User: The target is a VanZ-like domain-containing protein from Ornithinimicrobium sp. CNJ-824: MVPVGTGTLYQWWLVQDVVRYDNLQHAVGFGVVGRATWEALGRRLAPPPGARAAVAWWVVVLGAGAFGALNEVVEWVLTLTLETTRVGGYDNTARDLLANLVGGVLVGGASAWEVRRGERVAGRPPGAAG

The starting design is an 86-residue minibinder: SKKIEALMRAHWEIDAAAISFWAPKRDELYRLERERDERRRRTGEPDPELERKVREAEEEVDEASIRLAFAMIAGHIGFQIAVAQA

Where do they meet?

Reply: Two binder helices lie against a helical face of the target. That face runs from a polar patch around Y21, Q25 and E75, through a hydrophobic middle including F30, V32, V33 and L70, to the charged E39, R43 and R44. All structures and binding changes here are computed predictions, not observations.

User: Do the binder edits F70W, Q80N and I81T reduce affinity?

Reply: Yes, predicted affinity falls. W70 keeps the contact with target L70, and N80 gains a hydrogen bond to target E75. However, T81 loses a faint touch on target L78, and packing loosens at target R35 and A36.

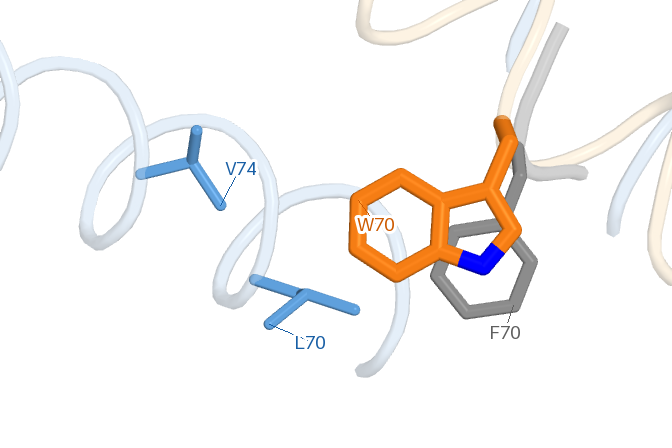
F70W near target L70 and V74, with the old side chain gray, the new one orange and target residues blue. Only one of the repeated predictions is pictured each time, with dashes for its possible hydrogen bonds; the text follows the consensus of the predictions, so the two can differ.

User: Do M8I, D15S and L68M weaken or strengthen binding?

Reply: They are predicted to weaken it. I8 still meets target Y21 but loses a backbone hydrogen bond there, along with the packing on target V18. S15 keeps the bond to target Q25. M68 settles against target V32, while binder W22 leaves V32 and A36, possibly a poor exchange.

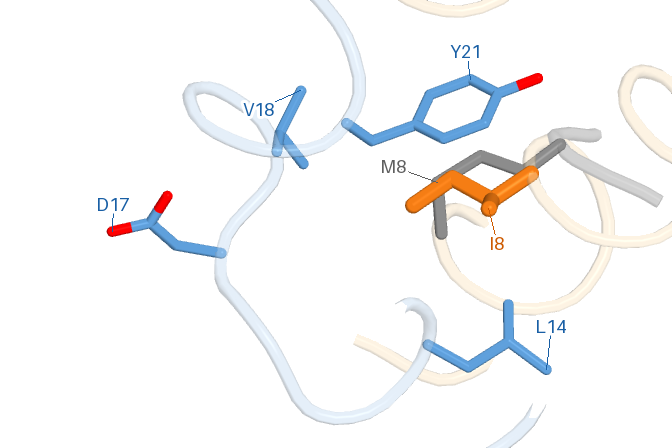
M8I near target L14, D17, V18 and Y21.

User: Are W12K, I19V and M72A beneficial, detrimental or neutral?

Reply: Detrimental, in the model. K12 loses target V28 and the backbone bond to Y21. The smaller V19 and A72 only graze target V32 and V33, probably leaving the hydrophobic middle underfilled.

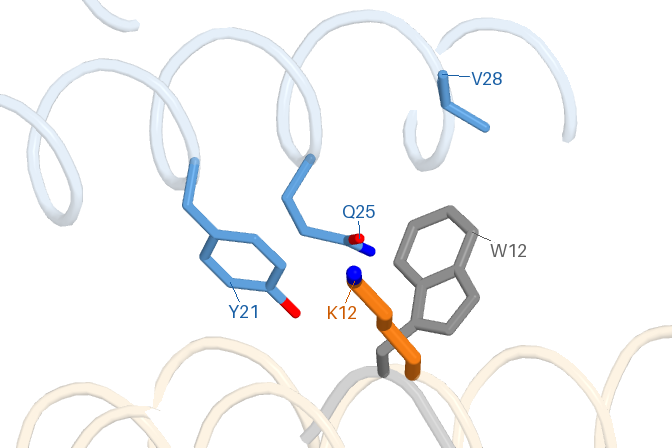
W12K near target Y21, Q25 and V28.

User: How would you classify binding with R26Y, D62E and F79I?

Reply: Sharply decreased, by prediction. The original residues meet target E39, R43, R44 and Y21, but the variant has no reliable placement, so contacts cannot explain the loss.

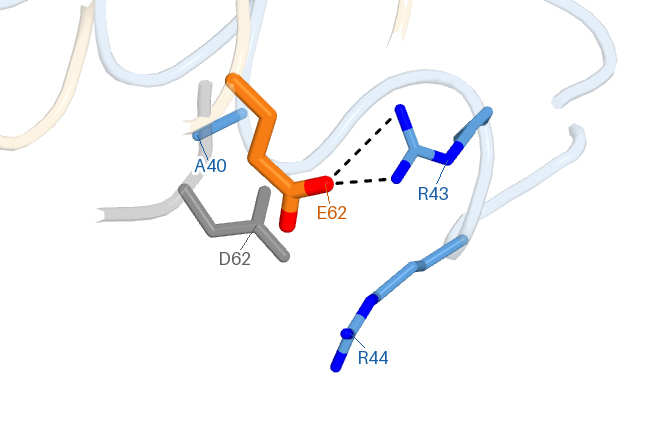
D62E near target A40, R43 and R44.

User: Where do L29H, L68Y and I73L stand against the working design?

Reply: Far behind in predicted binding. H29 still skims target R43, L73 keeps the same partners, and Y68 packs more against target V32 and V33. Binder I77 loses target L78, but that hardly explains so large a drop.

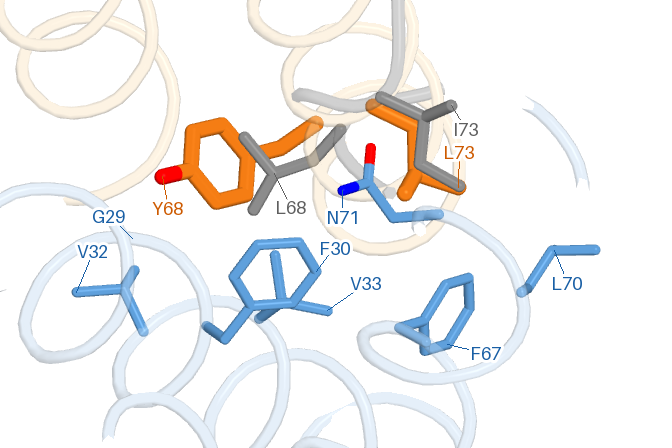
I73L and L68Y near target F30, V32, V33, L70 and N71.

User: Do M8I, R26L and F79H reduce affinity?

Reply: No, predicted affinity holds steady. I8 again gives up target V18, and H79 stays on target Y21. L26 keeps the packing on target E39 without placing a positive charge beside target R35. Gains and losses may cancel, and the starting sequence remains the working design.

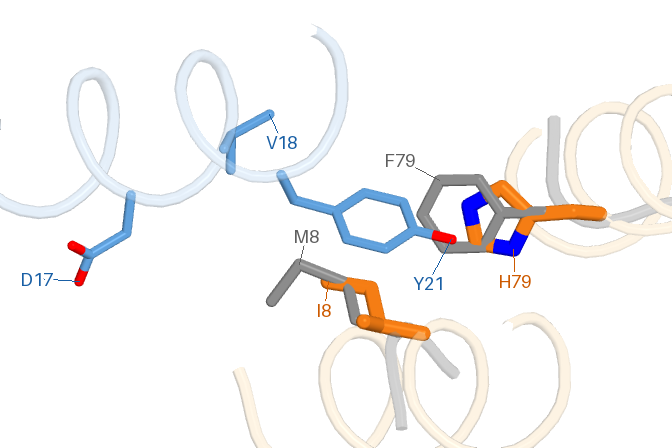
M8I and F79H near target D17, V18 and Y21.

User: Do E5L, R26V and H76N weaken or strengthen binding?

Reply: They strengthen predicted binding, and this becomes the working design. L5 makes no stable contact. V26 removes the like charge near target R35, though L26 did too without a net gain. N76 trades hydrogen bonds with target Q25 and H26 for one with N71, while keeping E75. Target R43 gains a salt bridge with binder E33 and loses the one with D62. No edit can take sole credit.

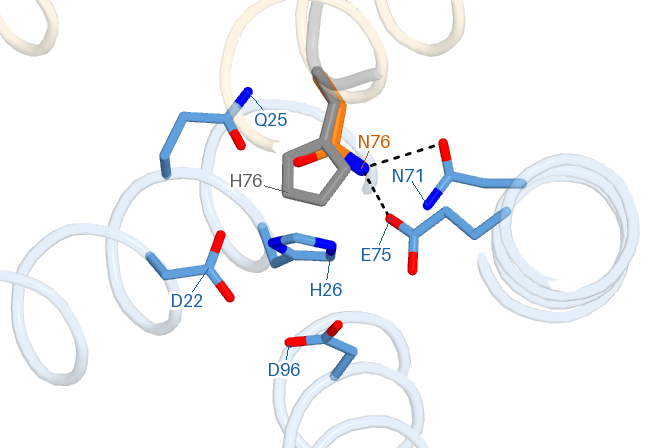
H76N near target D22, Q25, H26, N71 and E75.

User: Which label fits W12R, D15S and S65D?

Reply: Neutral, as predicted, so they are not kept. R12 loses target V28 but still meets Y21, while S15 and D65 preserve contacts with target Q25 and A36. The salt bridge to target R43 passes from binder E33 back to D62.

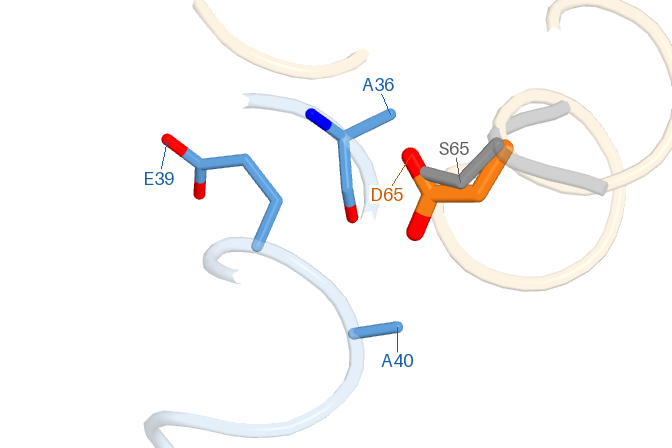
S65D near target A36, E39 and A40.

User: Is binding increased, decreased or unchanged with L29A, N76D and Q80N?

Reply: Essentially unchanged in the model. A29, like leucine, only brushes target R43. D76 bonds to target H26 and N71, but its charge near target D22 and E75 may offset that. N80 shifts its hydrogen bond from D22 to E75.

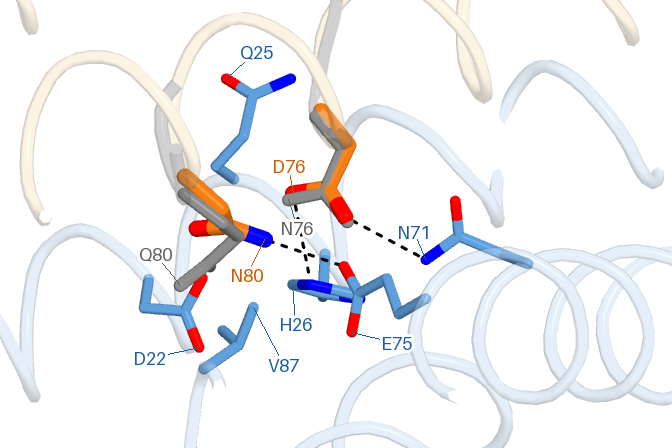
N76D and Q80N near target D22, H26, N71, E75 and V87.

User: Where does the variant with W12F, E58Q and F70M stand?

Reply: Ahead in predicted binding, so it becomes the working design. F12 keeps the backbone bond to target Y21. Q58 replaces a salt bridge to target R43 with a hydrogen bond to the backbone of target E39, which an amide can donate and a carboxylate cannot. Binder E33 now also packs against R43. M70 loses target L70, so that contact appears dispensable.

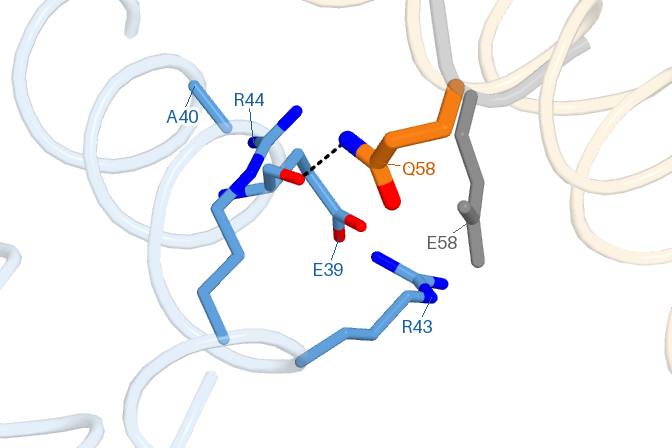
E58Q near target E39, A40, R43 and R44.

User: Do A6R, A10Q and I77Q reduce affinity?

Reply: No, modelled affinity stays about the same. Positions 6 and 10 remain away from the target. Q77 retains the packing on target V74 and E75 and adds hydrogen bonds to N71, while binder N76 loses its bond to E75.

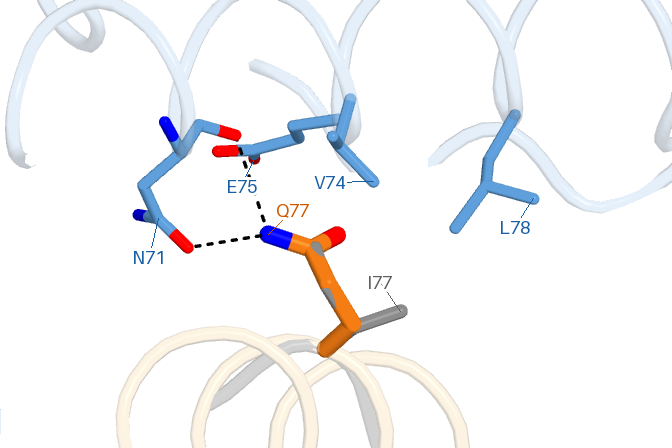
I77Q near target N71, V74, E75 and L78.

User: Do M8I, Y30W and Q58I weaken or strengthen binding?

Reply: Weaken, the model predicts. I8 and W30 keep their predecessors' contacts with target Y21 and E39. I58 leans on target R43, but its side chain cannot bond to the E39 backbone, a plausible cost.

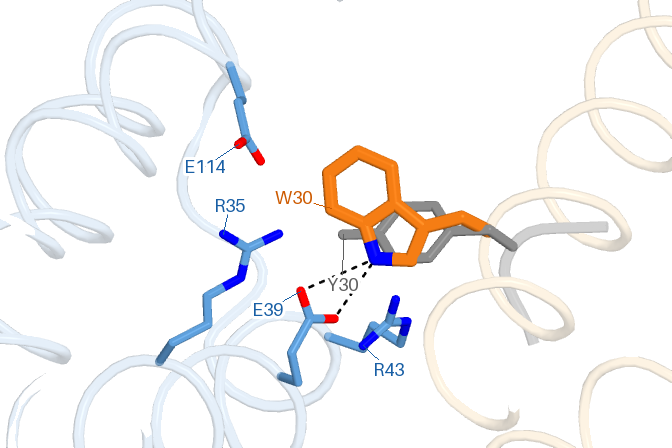
Y30W near target R35, E39, R43 and E114.

User: What label goes with W22N, Q58Y and N76K?

Reply: Strongly detrimental, by prediction. The edits replace a broad ring against target V32, R35 and A36, plus the amides bonding to target E39, N71 and E75. No dependable complex emerges, so the cause is unresolved.

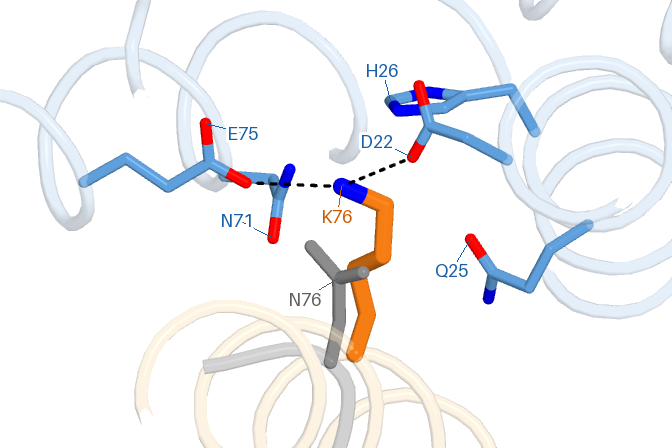
N76K near target D22, Q25, H26, N71 and E75.

User: How do you classify binding with V26L, Y30E and I73T?

Reply: Greatly decreased, in the model. L26 stays on target E39, but E30 replaces a hydrogen bond and packing there with a like charge. The small, polar T73 loses target F30 and L70. Both repulsion and lost hydrophobic contact may contribute.

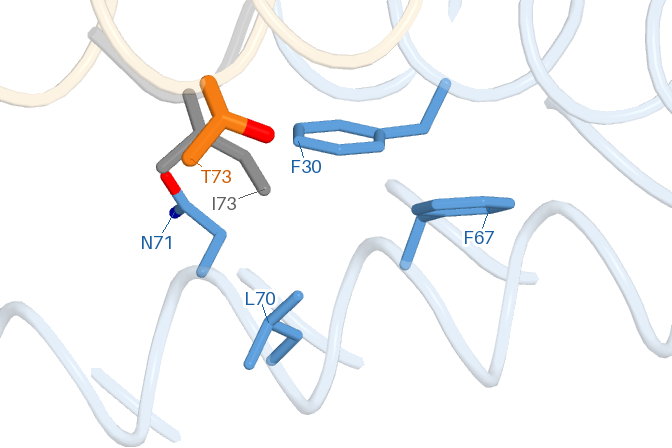
I73T near target F30, F67, L70 and N71.

User: Where do E33R, A69P and I77Q leave the binder?

Reply: Level with the working design in predicted binding. R33 loses the salt bridge to target R43 and sits near the like-charged target R52. P69 keeps the packing on target V33 and F67, and Q77 again bonds to target N71, perhaps compensating. Binder Q58 loses its backbone bond, so that bond is not essential.

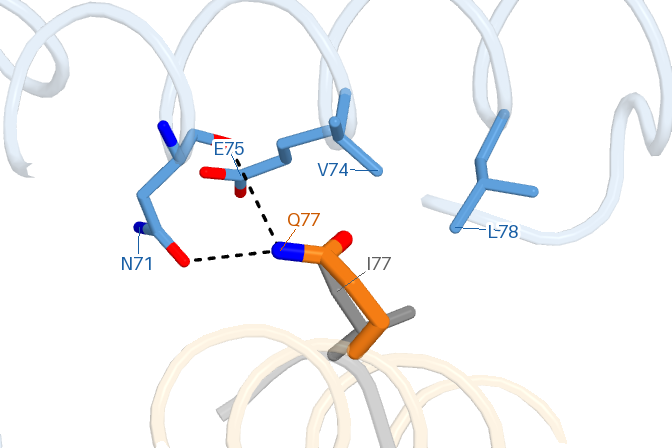
I77Q near target N71, V74, E75 and L78.

User: Do I4L, E33A and Q80L reduce affinity?

Reply: Yes, predicted affinity drops steeply. L4 gains packing on target V18, while A33 loses the target R43 salt bridge, a loss tolerated earlier. L80 gives up the hydrogen bond to target D22 and rests on E75, which loses its bond to binder N76. Covering an acidic patch with a hydrophobic side chain may be costly.

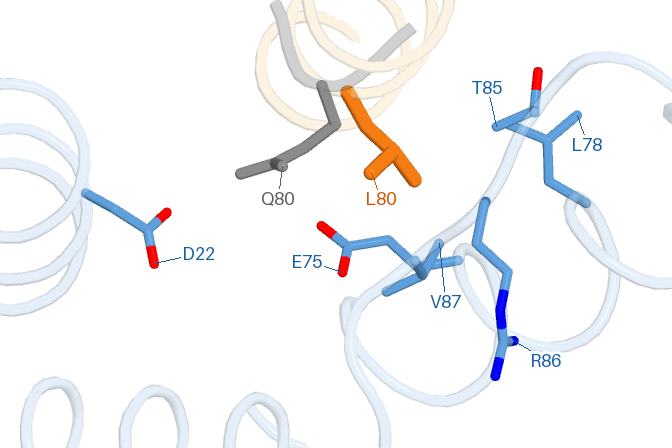
Q80L near target D22, E75, L78 and V87.

User: Do L68I, A69G and M72E weaken or strengthen binding?

Reply: They weaken it, by prediction. I68 remains peripheral, and G69 loses most contact with target V33 and F67. E72 gains a bond to target Q25 but puts a charge against target F30 and V33, probably an unfavorable setting. Binder W22 also leaves target V32.

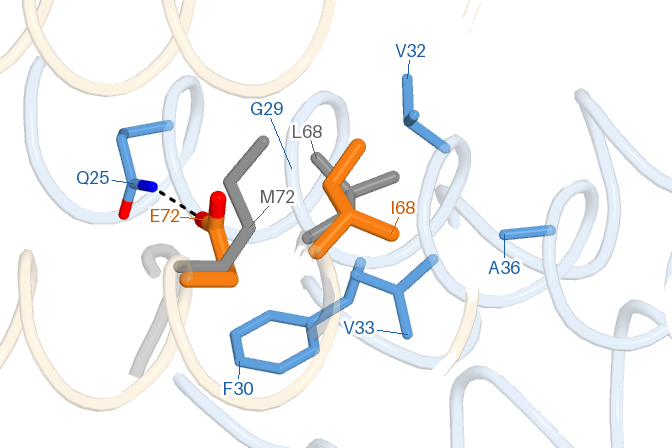
M72E and L68I near target Q25, F30, V32, V33 and A36.

User: Which design comes out best overall?

Reply: The one carrying E5L, W12F, R26V, E58Q, F70M and H76N, which has a confidently modelled interface and is predicted to bind better than the start: SKKILALMRAHFEIDAAAISFWAPKVDELYRLERERDERRRRTGEPDPELERKVREAQEEVDEASIRLAMAMIAGNIGFQIAVAQA

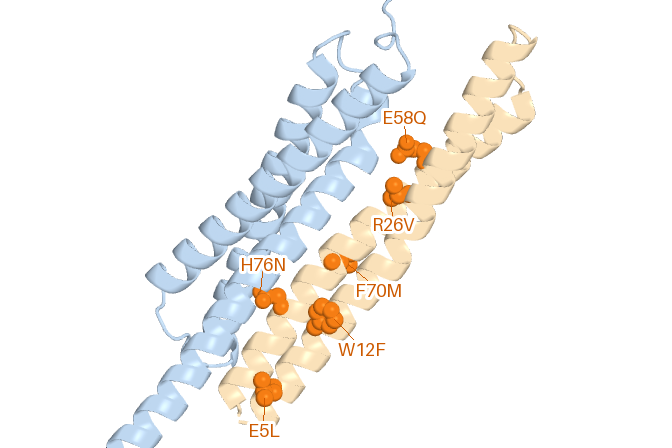
The final complex, with the target pale blue, the binder pale orange and side chains that differ from the start as orange spheres.

User: What does this target want from a binder?

Reply: The predictions favor a well-filled hydrophobic middle, with binder I19, W22, A69, M72 and I73 covering target F30, V32, V33, A36 and L70. Binder M8, H11 and F12 surround target Y21.

On either side they favor hydrogen-bonding side chains. Binder N76 and Q80 offer neutral amides to target N71, E75 and D22, while Y30 and Q58 bond to target E39. At the charged end, uncharged V26 avoids repelling target R35, and acidic E33 and D62 pair with target R43 and R44.

They disfavor shrinking or charging the central hydrophobic residues, an acid at binder position 30, and leucine at 80. Since every variant combines edits, these preferences for individual positions remain inferences.